# Variants of a minibinder against the LWR-salt protein

The target is the LWR-salt protein from Halobacteria.

Target sequence: MNAAYVFRVQFRLDPASGVRTNPRSFETVVEVPADEPGEGDWLFFRNTLWRGEVNDDRYARELAEEWLSLPVESVSFSELRADEAYMEALRTEIAADLTLFNADSTREVLHKYLGSSIRIEDDS

Starting binder sequence: SIRRERITPTVFATILGEPVEYRAVVDPINPDNVTVERIYGPDSAEYREEAKQVVRDFLRRRR

Co-folded model of the target and the binder:
């Protein structure tokens, strides 16, 4: 099973004296592999997202700076990209302790944090 | 591992006393894989390798 959180990250290059670039600002798409549900940092969505957006612009920028090793201007969340096996496993782990999410169903949990920003892909 | 899209800056610099212009394709966090296409300047392997190093340098100026 495979999944990744997809972010758009904006950054500016600062070349050495005597060097110019065109453009000077860039956007890159960053795919962060999602941990298997129930393992590692599988609660990343709960800690980072709210209704399909980053929940804290400053924290998201700090994460992106760690990912890129470059100063970051801004970050936006695009989607959780996942295959069906991952989504089934995720729903199962969420359902195992709904009180952790203060919610009545797995559908409510996913919407609360990811909004409608889930893209299911068949991977082969 | 984290994946990210490559960026494609056009780079203007002076290399070995000569003005140059290169189009680069590079992963911003793994610049060792940079490729360059000369737009303007001397056509030699030495200039091409220096152009790659210019790109690596400004991507590695984190700190």
């Amino acid at each position: 099973m495979n999944a990744a959180y997809v972010f758009r990250v904006q950054f500016r290059l600062d070349p050495a004296s005597g060097v110019r670039t065109n453009p000077r600002s860039f956007e890159t798409v960053v795919e962060v592999p999602a941990d298997e549900p129930g393992e590692g940092d599988w609660l990343f969505f709960r800690n980072t997202l709210w209704r399909g957006e980053v929940n804290d612009d400053r924290y998201a920028r700090e994460l992106a700076e760690e990912w890129l090793s470059l100063p970051v201007e801004s970050v936006s969340f695009s989607e959780l990209r996942a295959d069906e096996a991952y989504m089934e496993a995720l729903r199962t782990e969420i359902a195992a302790d709904l009180t952790l999410f203060n919610a009545d169903s797995t559908r409510e949990v996913l919407h609360k944090y990811l909004g409608s920003s889930i893209r299911i892909e068949d991977d082969s | 591992s984290i994946r990210r899209e490559r960026i494609t800056p056009t780079v203007f610099a002076t290399i070995l006393g000569e003005p140059v212009e290169y189009r680069a394709v590079v992963d911003p966090i793994n610049p060792d894989n940079v490729t360059v296409e000369r737009i303007y300047g001397p056509d030699s392997a030495e200039y091409r390798e220096e152009a790659k190093q210019v790109v690596r340098d400004f991507l590695r100026r984190r700190r």

All structures and binding outcomes here are computed predictions, with no experimental measurement behind them.

(1) The binder mutation R62N is predicted to diminish binding relative to the starting design, which is the first baseline. R62, in the binder's helix, rests against target S69. The shorter asparagine instead meets target L13 and hydrogen-bonds to the backbone of D14, while binder F58 gains contact with target D14 and A16. Losing the S69 contact may outweigh these additions. The baseline keeps R62.

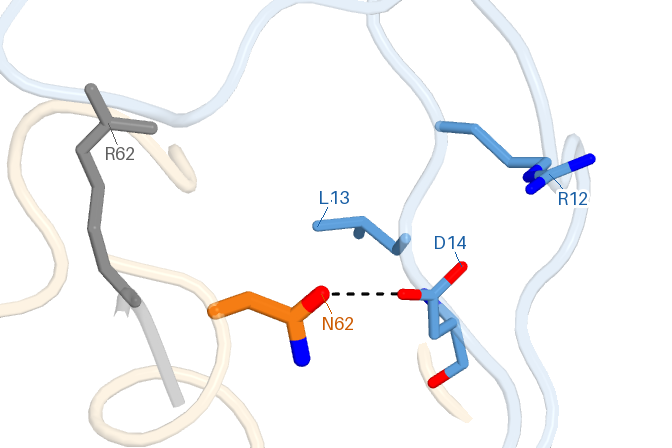
R62N near target R12, L13 and D14, with the old binder laid onto the new pose (old side chain gray, new one orange, target residues blue). The close-ups each come from a single predicted structure, whose polar contacts are dashed; the text counts only contacts that most of the models share.

(2) V11W/P28F is predicted to diminish binding. In the baseline, binder V11 on the first strand only grazes target V19, R20 and T21, and the binder's loop residue P28 lies against target F11. The variant cannot be placed reliably on the target and is dropped. Either large aromatic ring could be hard to accommodate.

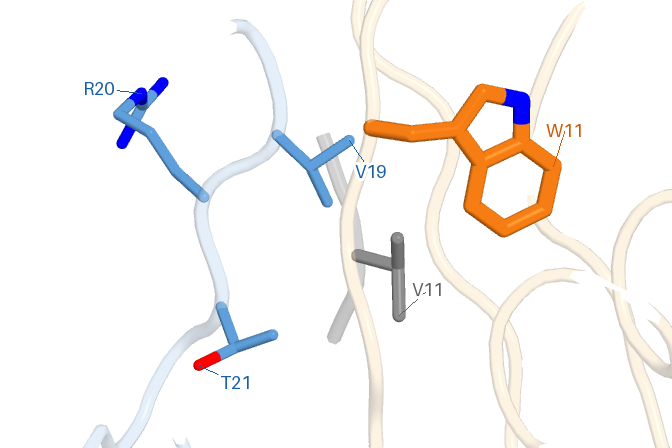
V11W near target V19, R20 and T21, with the variant laid onto the baseline pose.

(3) With V11A, predicted binding diminishes sharply. No dependable bound arrangement emerges, and the valine stays. Its light contacts do not explain so large an effect. However, its binder neighbours T10 and F12 form backbone hydrogen bonds with target N22 and R20, so a β-branched residue, which favors an extended backbone, may help hold this strand in shape.

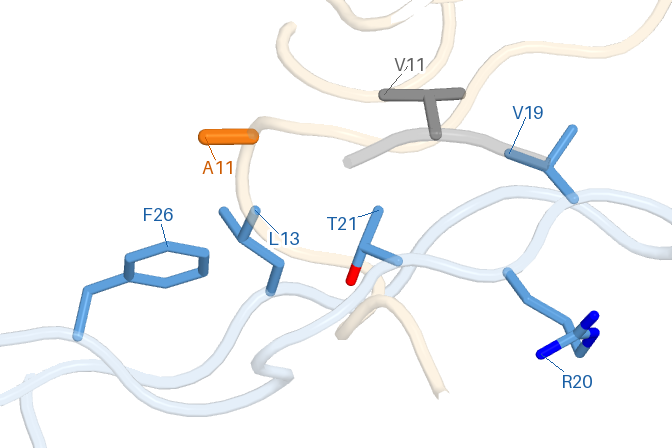
V11A near target L13, V19, R20, T21 and F26, with the variant laid onto the baseline pose.

(4) F12Y leaves predicted binding about the same. Either ring on the binder's strand lies against target R20, and the backbone hydrogen bond to that residue persists, so the added hydroxyl appears to contribute little. Elsewhere, binder R4 loses contact with target V30. The baseline is unchanged.

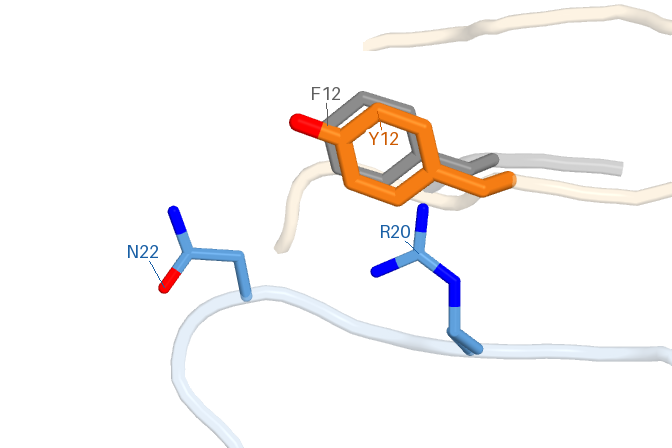
F12Y beside target R20 and N22.

(5) F58I is predicted to boost binding. From the binder's helix, phenylalanine contacts target L13, P15, V19 and T21, and isoleucine retains all but T21. The contacts alone do not explain the gain, though a compact aliphatic side chain may fit this nonpolar patch better than a broad ring. This variant becomes the baseline.

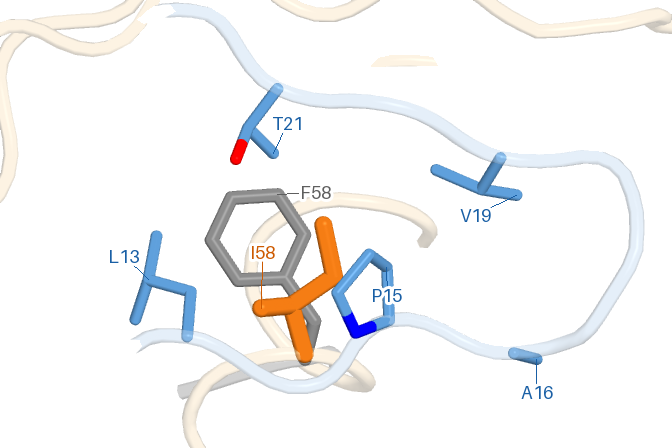
F58I among target L13, P15, A16, V19 and T21.

(6) E5M/V11A is predicted to diminish binding greatly. Binder E5, in the N-terminal loop, normally hydrogen-bonds through its backbone to target T28 and V29 and leans against V29. The variant yields no trustworthy complex and is discarded. V11A alone has a similar effect on the starting design, so this result says little about methionine.

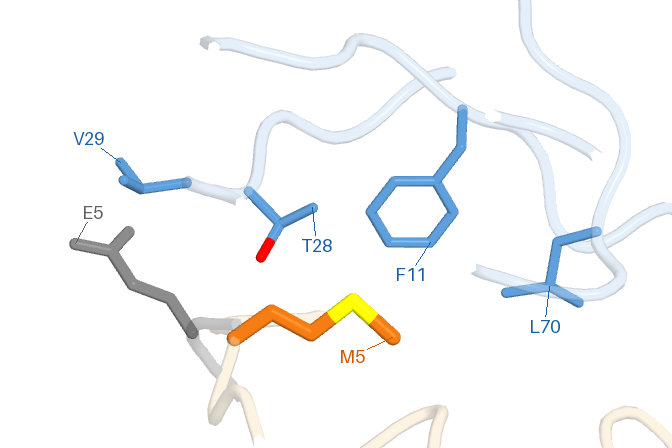
E5M near target F11, T28, V29 and L70.

(7) For I7S/I58W, predicted binding is strongly diminished, and the baseline stands. Binder I7, on the strand, normally sits against target F11 and F26, while binder I58 covers target L13, P15 and V19. The variant's placement is uncertain. Serine may leave the aromatic patch uncovered and tryptophan may crowd the aliphatic one, but their effects cannot be separated.

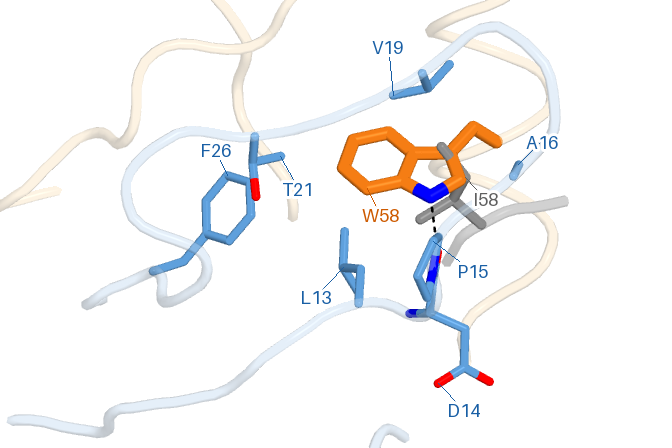
I58W with surrounding target residues, including L13, P15, V19 and T21.

(8) F12Q has little effect on predicted binding and is not retained. Glutamine preserves both the backbone hydrogen bond and the side-chain contact with target R20. An aromatic ring therefore seems unnecessary at this binder position.

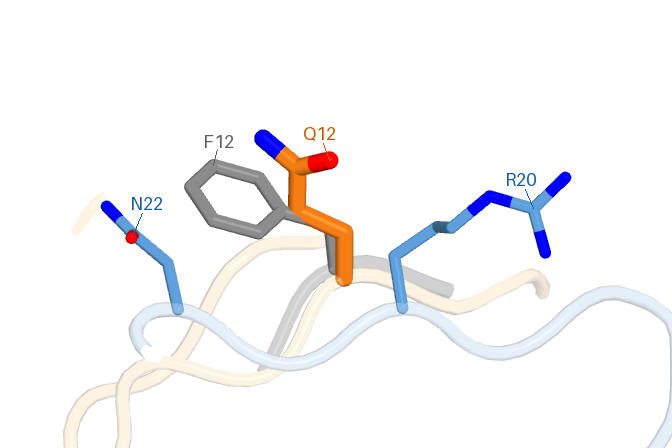
F12Q beside target R20 and N22.

(9) R4A/F12Y is predicted to boost binding greatly, and both mutations enter the baseline. In the binder's N-terminal loop, R4 rests on target V30, whereas alanine only brushes target T28, V29, V30 and L68. Binder I2 gains contact with target V32, and binder Y12 maintains the interactions with target R20. The earlier neutral result for F12Y points toward R4A, perhaps because a small residue lets the loop settle, but R4A is not tested alone.

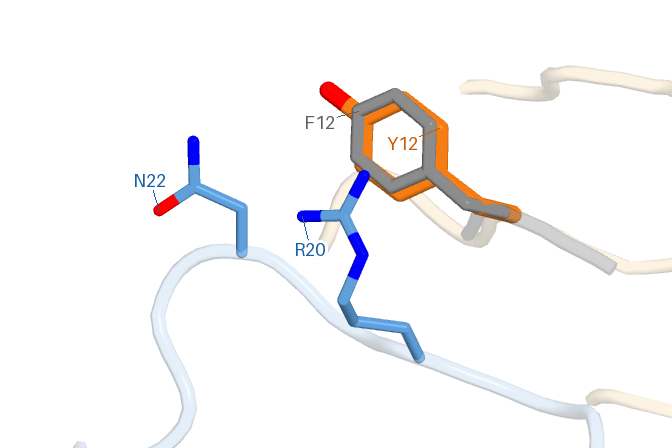
F12Y in the R4A/F12Y variant, with target R20 and N22.

(10) Predicted binding is essentially unchanged by R61H. Arginine in the binder's helix contacts target E65 and S69 and forms a salt bridge with E65, while histidine only skims target D14 and P71. The salt bridge thus appears dispensable, as ion pairs exposed to water often are. The baseline keeps R61.

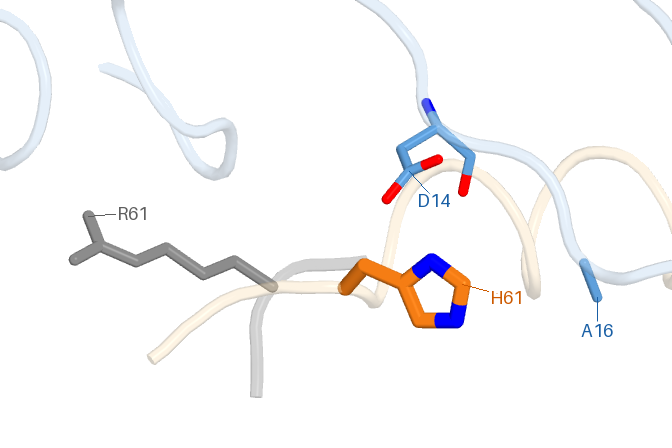
R61H near target D14 and A16, with the old binder laid onto the new pose.

(11) I2F/Y12R is predicted to diminish binding and is set aside. At binder position 2, phenylalanine keeps the contacts with target V32 and W67 and adds P33. Arginine at binder position 12 retains the backbone hydrogen bond to target R20 but loses the side-chain contact. Repulsion between the arginines is a plausible cause, although the larger residue at position 2 may also contribute.

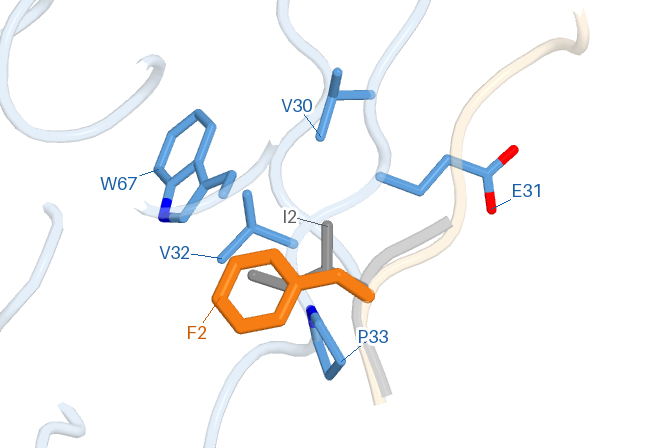
I2F near target V30, E31, V32, P33 and W67.

(12) P9I makes no appreciable difference to predicted binding. Proline on the binder's strand touches target L13 and F26, while isoleucine touches T21 and F26. Exchanging one neighbour for another seems an even trade, and P9 stays in the baseline.

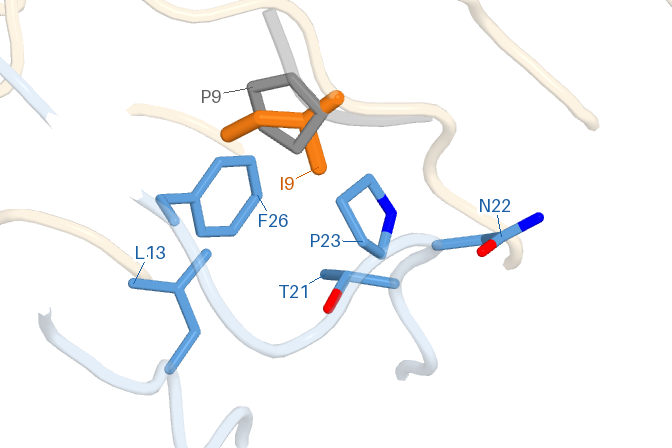
P9I near target L13, T21, N22, P23 and F26.

(13) Y12W/I29M is predicted to diminish binding. Tryptophan keeps the interactions with target R20 and extends to T21 and N22. In the binder's loop, I29 sits against target L68, whereas methionine makes only glancing contact with target W67, L68 and S69. Binder P28 gains contact with target L68 and a backbone hydrogen bond to target S69, which binder P31 also reaches. The looser fit at position 29 may outweigh these gains, but neither mutation is isolated, and neither is kept.

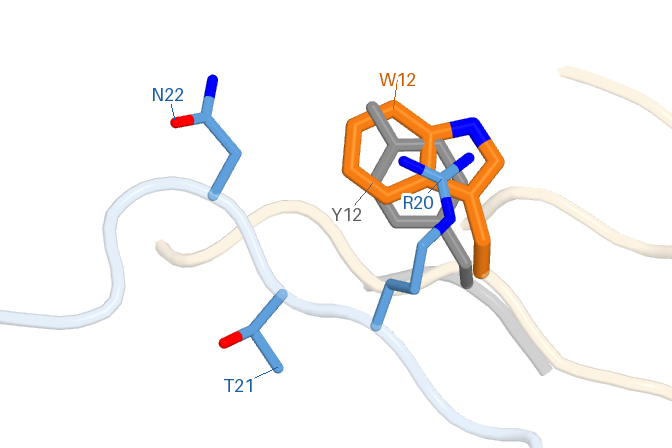
Y12W beside target R20, T21 and N22.

(14) With I2V, predicted binding holds steady. The smaller valine still reaches target V32 and W67 from the binder's loop, suggesting that either branched nonpolar residue serves this patch. The baseline retains isoleucine.

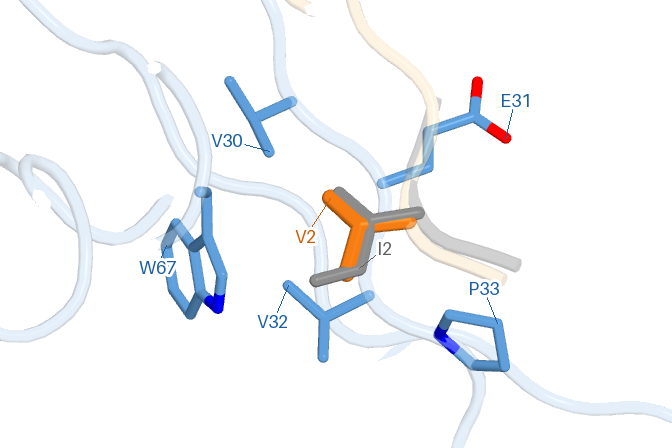
I2V near target V30, E31, V32, P33 and W67.

(15) V11D is predicted to diminish binding severely and is rejected. Valine's contacts with target V19, R20 and T21 are faint, yet the aspartate variant has no reliable placement. Aspartate is charged and, like alanine, favors strands less than valine does, which supports a structural role for binder V11.

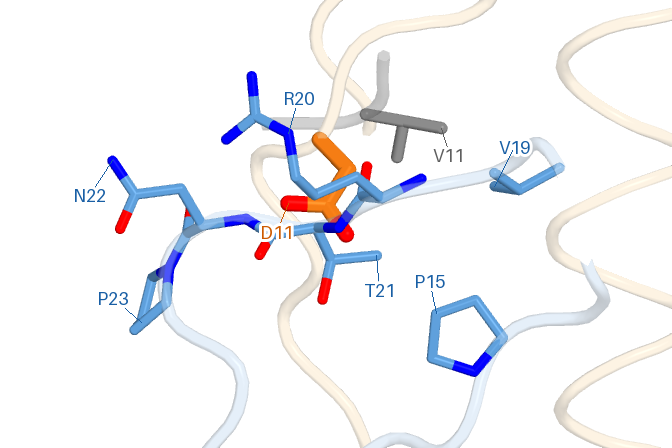
V11D near target P15 and V19 through P23, with the variant laid onto the baseline pose.

(16) Predicted binding diminishes with E5R/I7L, so the baseline stands. Binder R5 preserves the backbone hydrogen bonds to target T28 and V29, and binder L7 still meets target F11 and F26. Binder P28 also gains a backbone hydrogen bond to target S69, and binder P31 a contact with it. These contacts neither explain the decline nor show which mutation causes it.

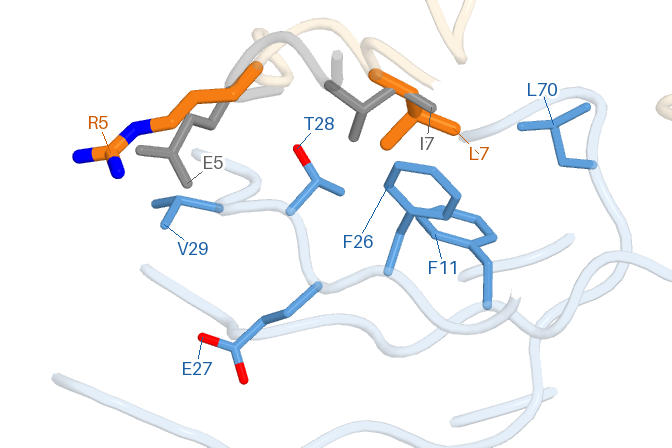
E5R/I7L with target F11, F26, E27, T28, V29 and L70.

(17) E5D is predicted to leave binding much as it is and is not adopted. The shorter acidic residue keeps the hydrogen bonds to target T28 and V29 and still rests against V29. Those bonds use the binder's backbone, which may explain why shortening the side chain matters little.

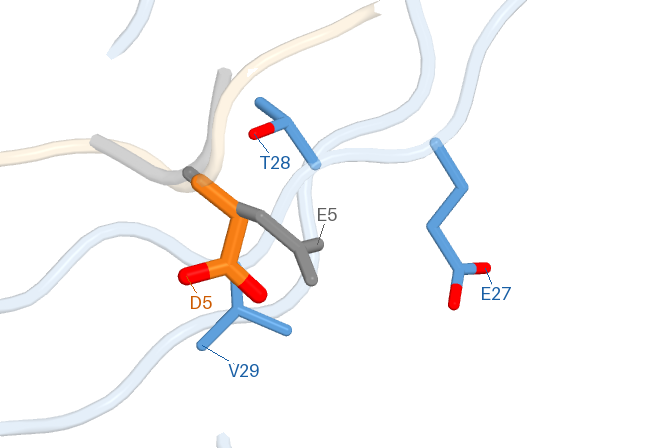
E5D beside target E27, T28 and V29.

(18) R62N, applied to the current baseline, is predicted to boost binding and is carried forward. Neither residue makes a persistent target contact here, so unlike in variant 1, arginine has no contact with target S69 to lose. Elsewhere, binder P28 gains contact with target F11 and L68, and binder I29 with target V30. The benefit may be indirect, through a shift in how the binder sits.

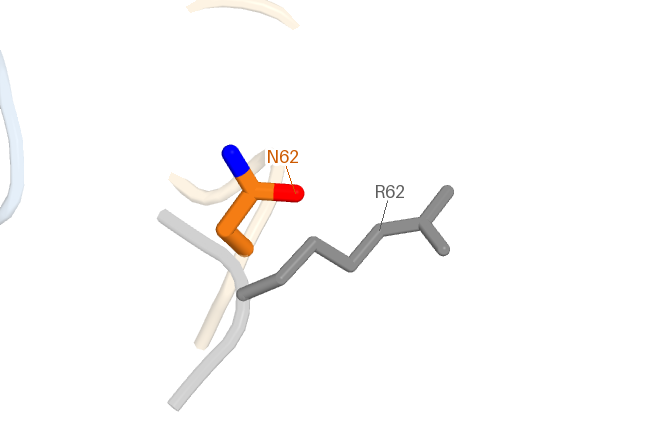
R62N, with no target residue near enough to be drawn.

(19) P9M/L59I is predicted to boost binding and joins the baseline. Binder P9 contacts target F26 in the preceding baseline, and the longer methionine also reaches T21. In the binder's helix, L59 lightly touches target L13, L68 and L70, and isoleucine only L13 and L70. Binder R61 gains contact with target P15, while binder N62 meets target L13 and hydrogen-bonds to the D14 backbone. Binder P28 loses target L68, and binder I29 loses target V30 and W67. Closer seating of the helix end may underlie the gain, but neither mutation can be credited alone.

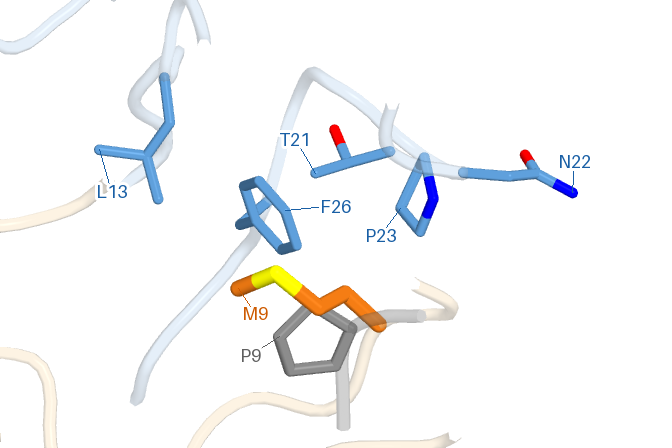
P9M near target L13, T21, N22, P23 and F26.

The best design overall is variant 19, which carries R4A/P9M/F12Y/F58I/L59I/R62N. Its interface is modelled with confidence, and it is predicted to bind far better than the starting design.

Final binder sequence: SIRAERITMTVYATILGEPVEYRAVVDPINPDNVTVERIYGPDSAEYREEAKQVVRDIIRRNR

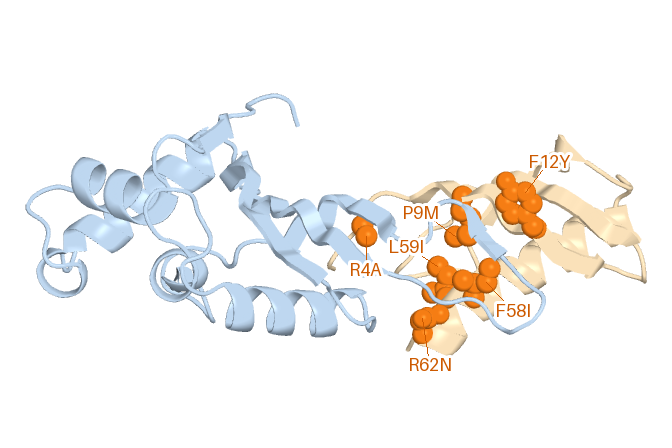
The final complex, with the target pale blue, the binder pale orange and the side chains that differ from the start as orange spheres.

The predictions favor a binder that pairs its backbone with the target's, through binder positions 3, 5, 10 and 12 opposite target E31, V29, N22 and R20. Along this stretch they favor valine at binder position 11, despite its faint contacts. Position 5 accepts glutamate or aspartate, and position 12 accepts phenylalanine, tyrosine or glutamine lying against target R20.

Moderately sized nonpolar side chains carry much of the remaining interface: isoleucine or valine at binder position 2 against target W67, isoleucine at 7 against target F11 and F26, proline at 28 against target F11, isoleucine at 29 against target L68, and isoleucine at 58 against target L13, P15 and V19. Binder A4, M9 and I59 are favored as parts of double mutations, and the benefit of N62 depends on the rest of the sequence.

The predictions argue most clearly against alanine or aspartate at binder position 11. With less certainty, because the mutations come in pairs, they disfavor replacing binder I7 or I29, placing arginine opposite target R20, and introducing tryptophan at binder positions 11, 12 or 58. Added contacts alone do not reliably boost predicted binding.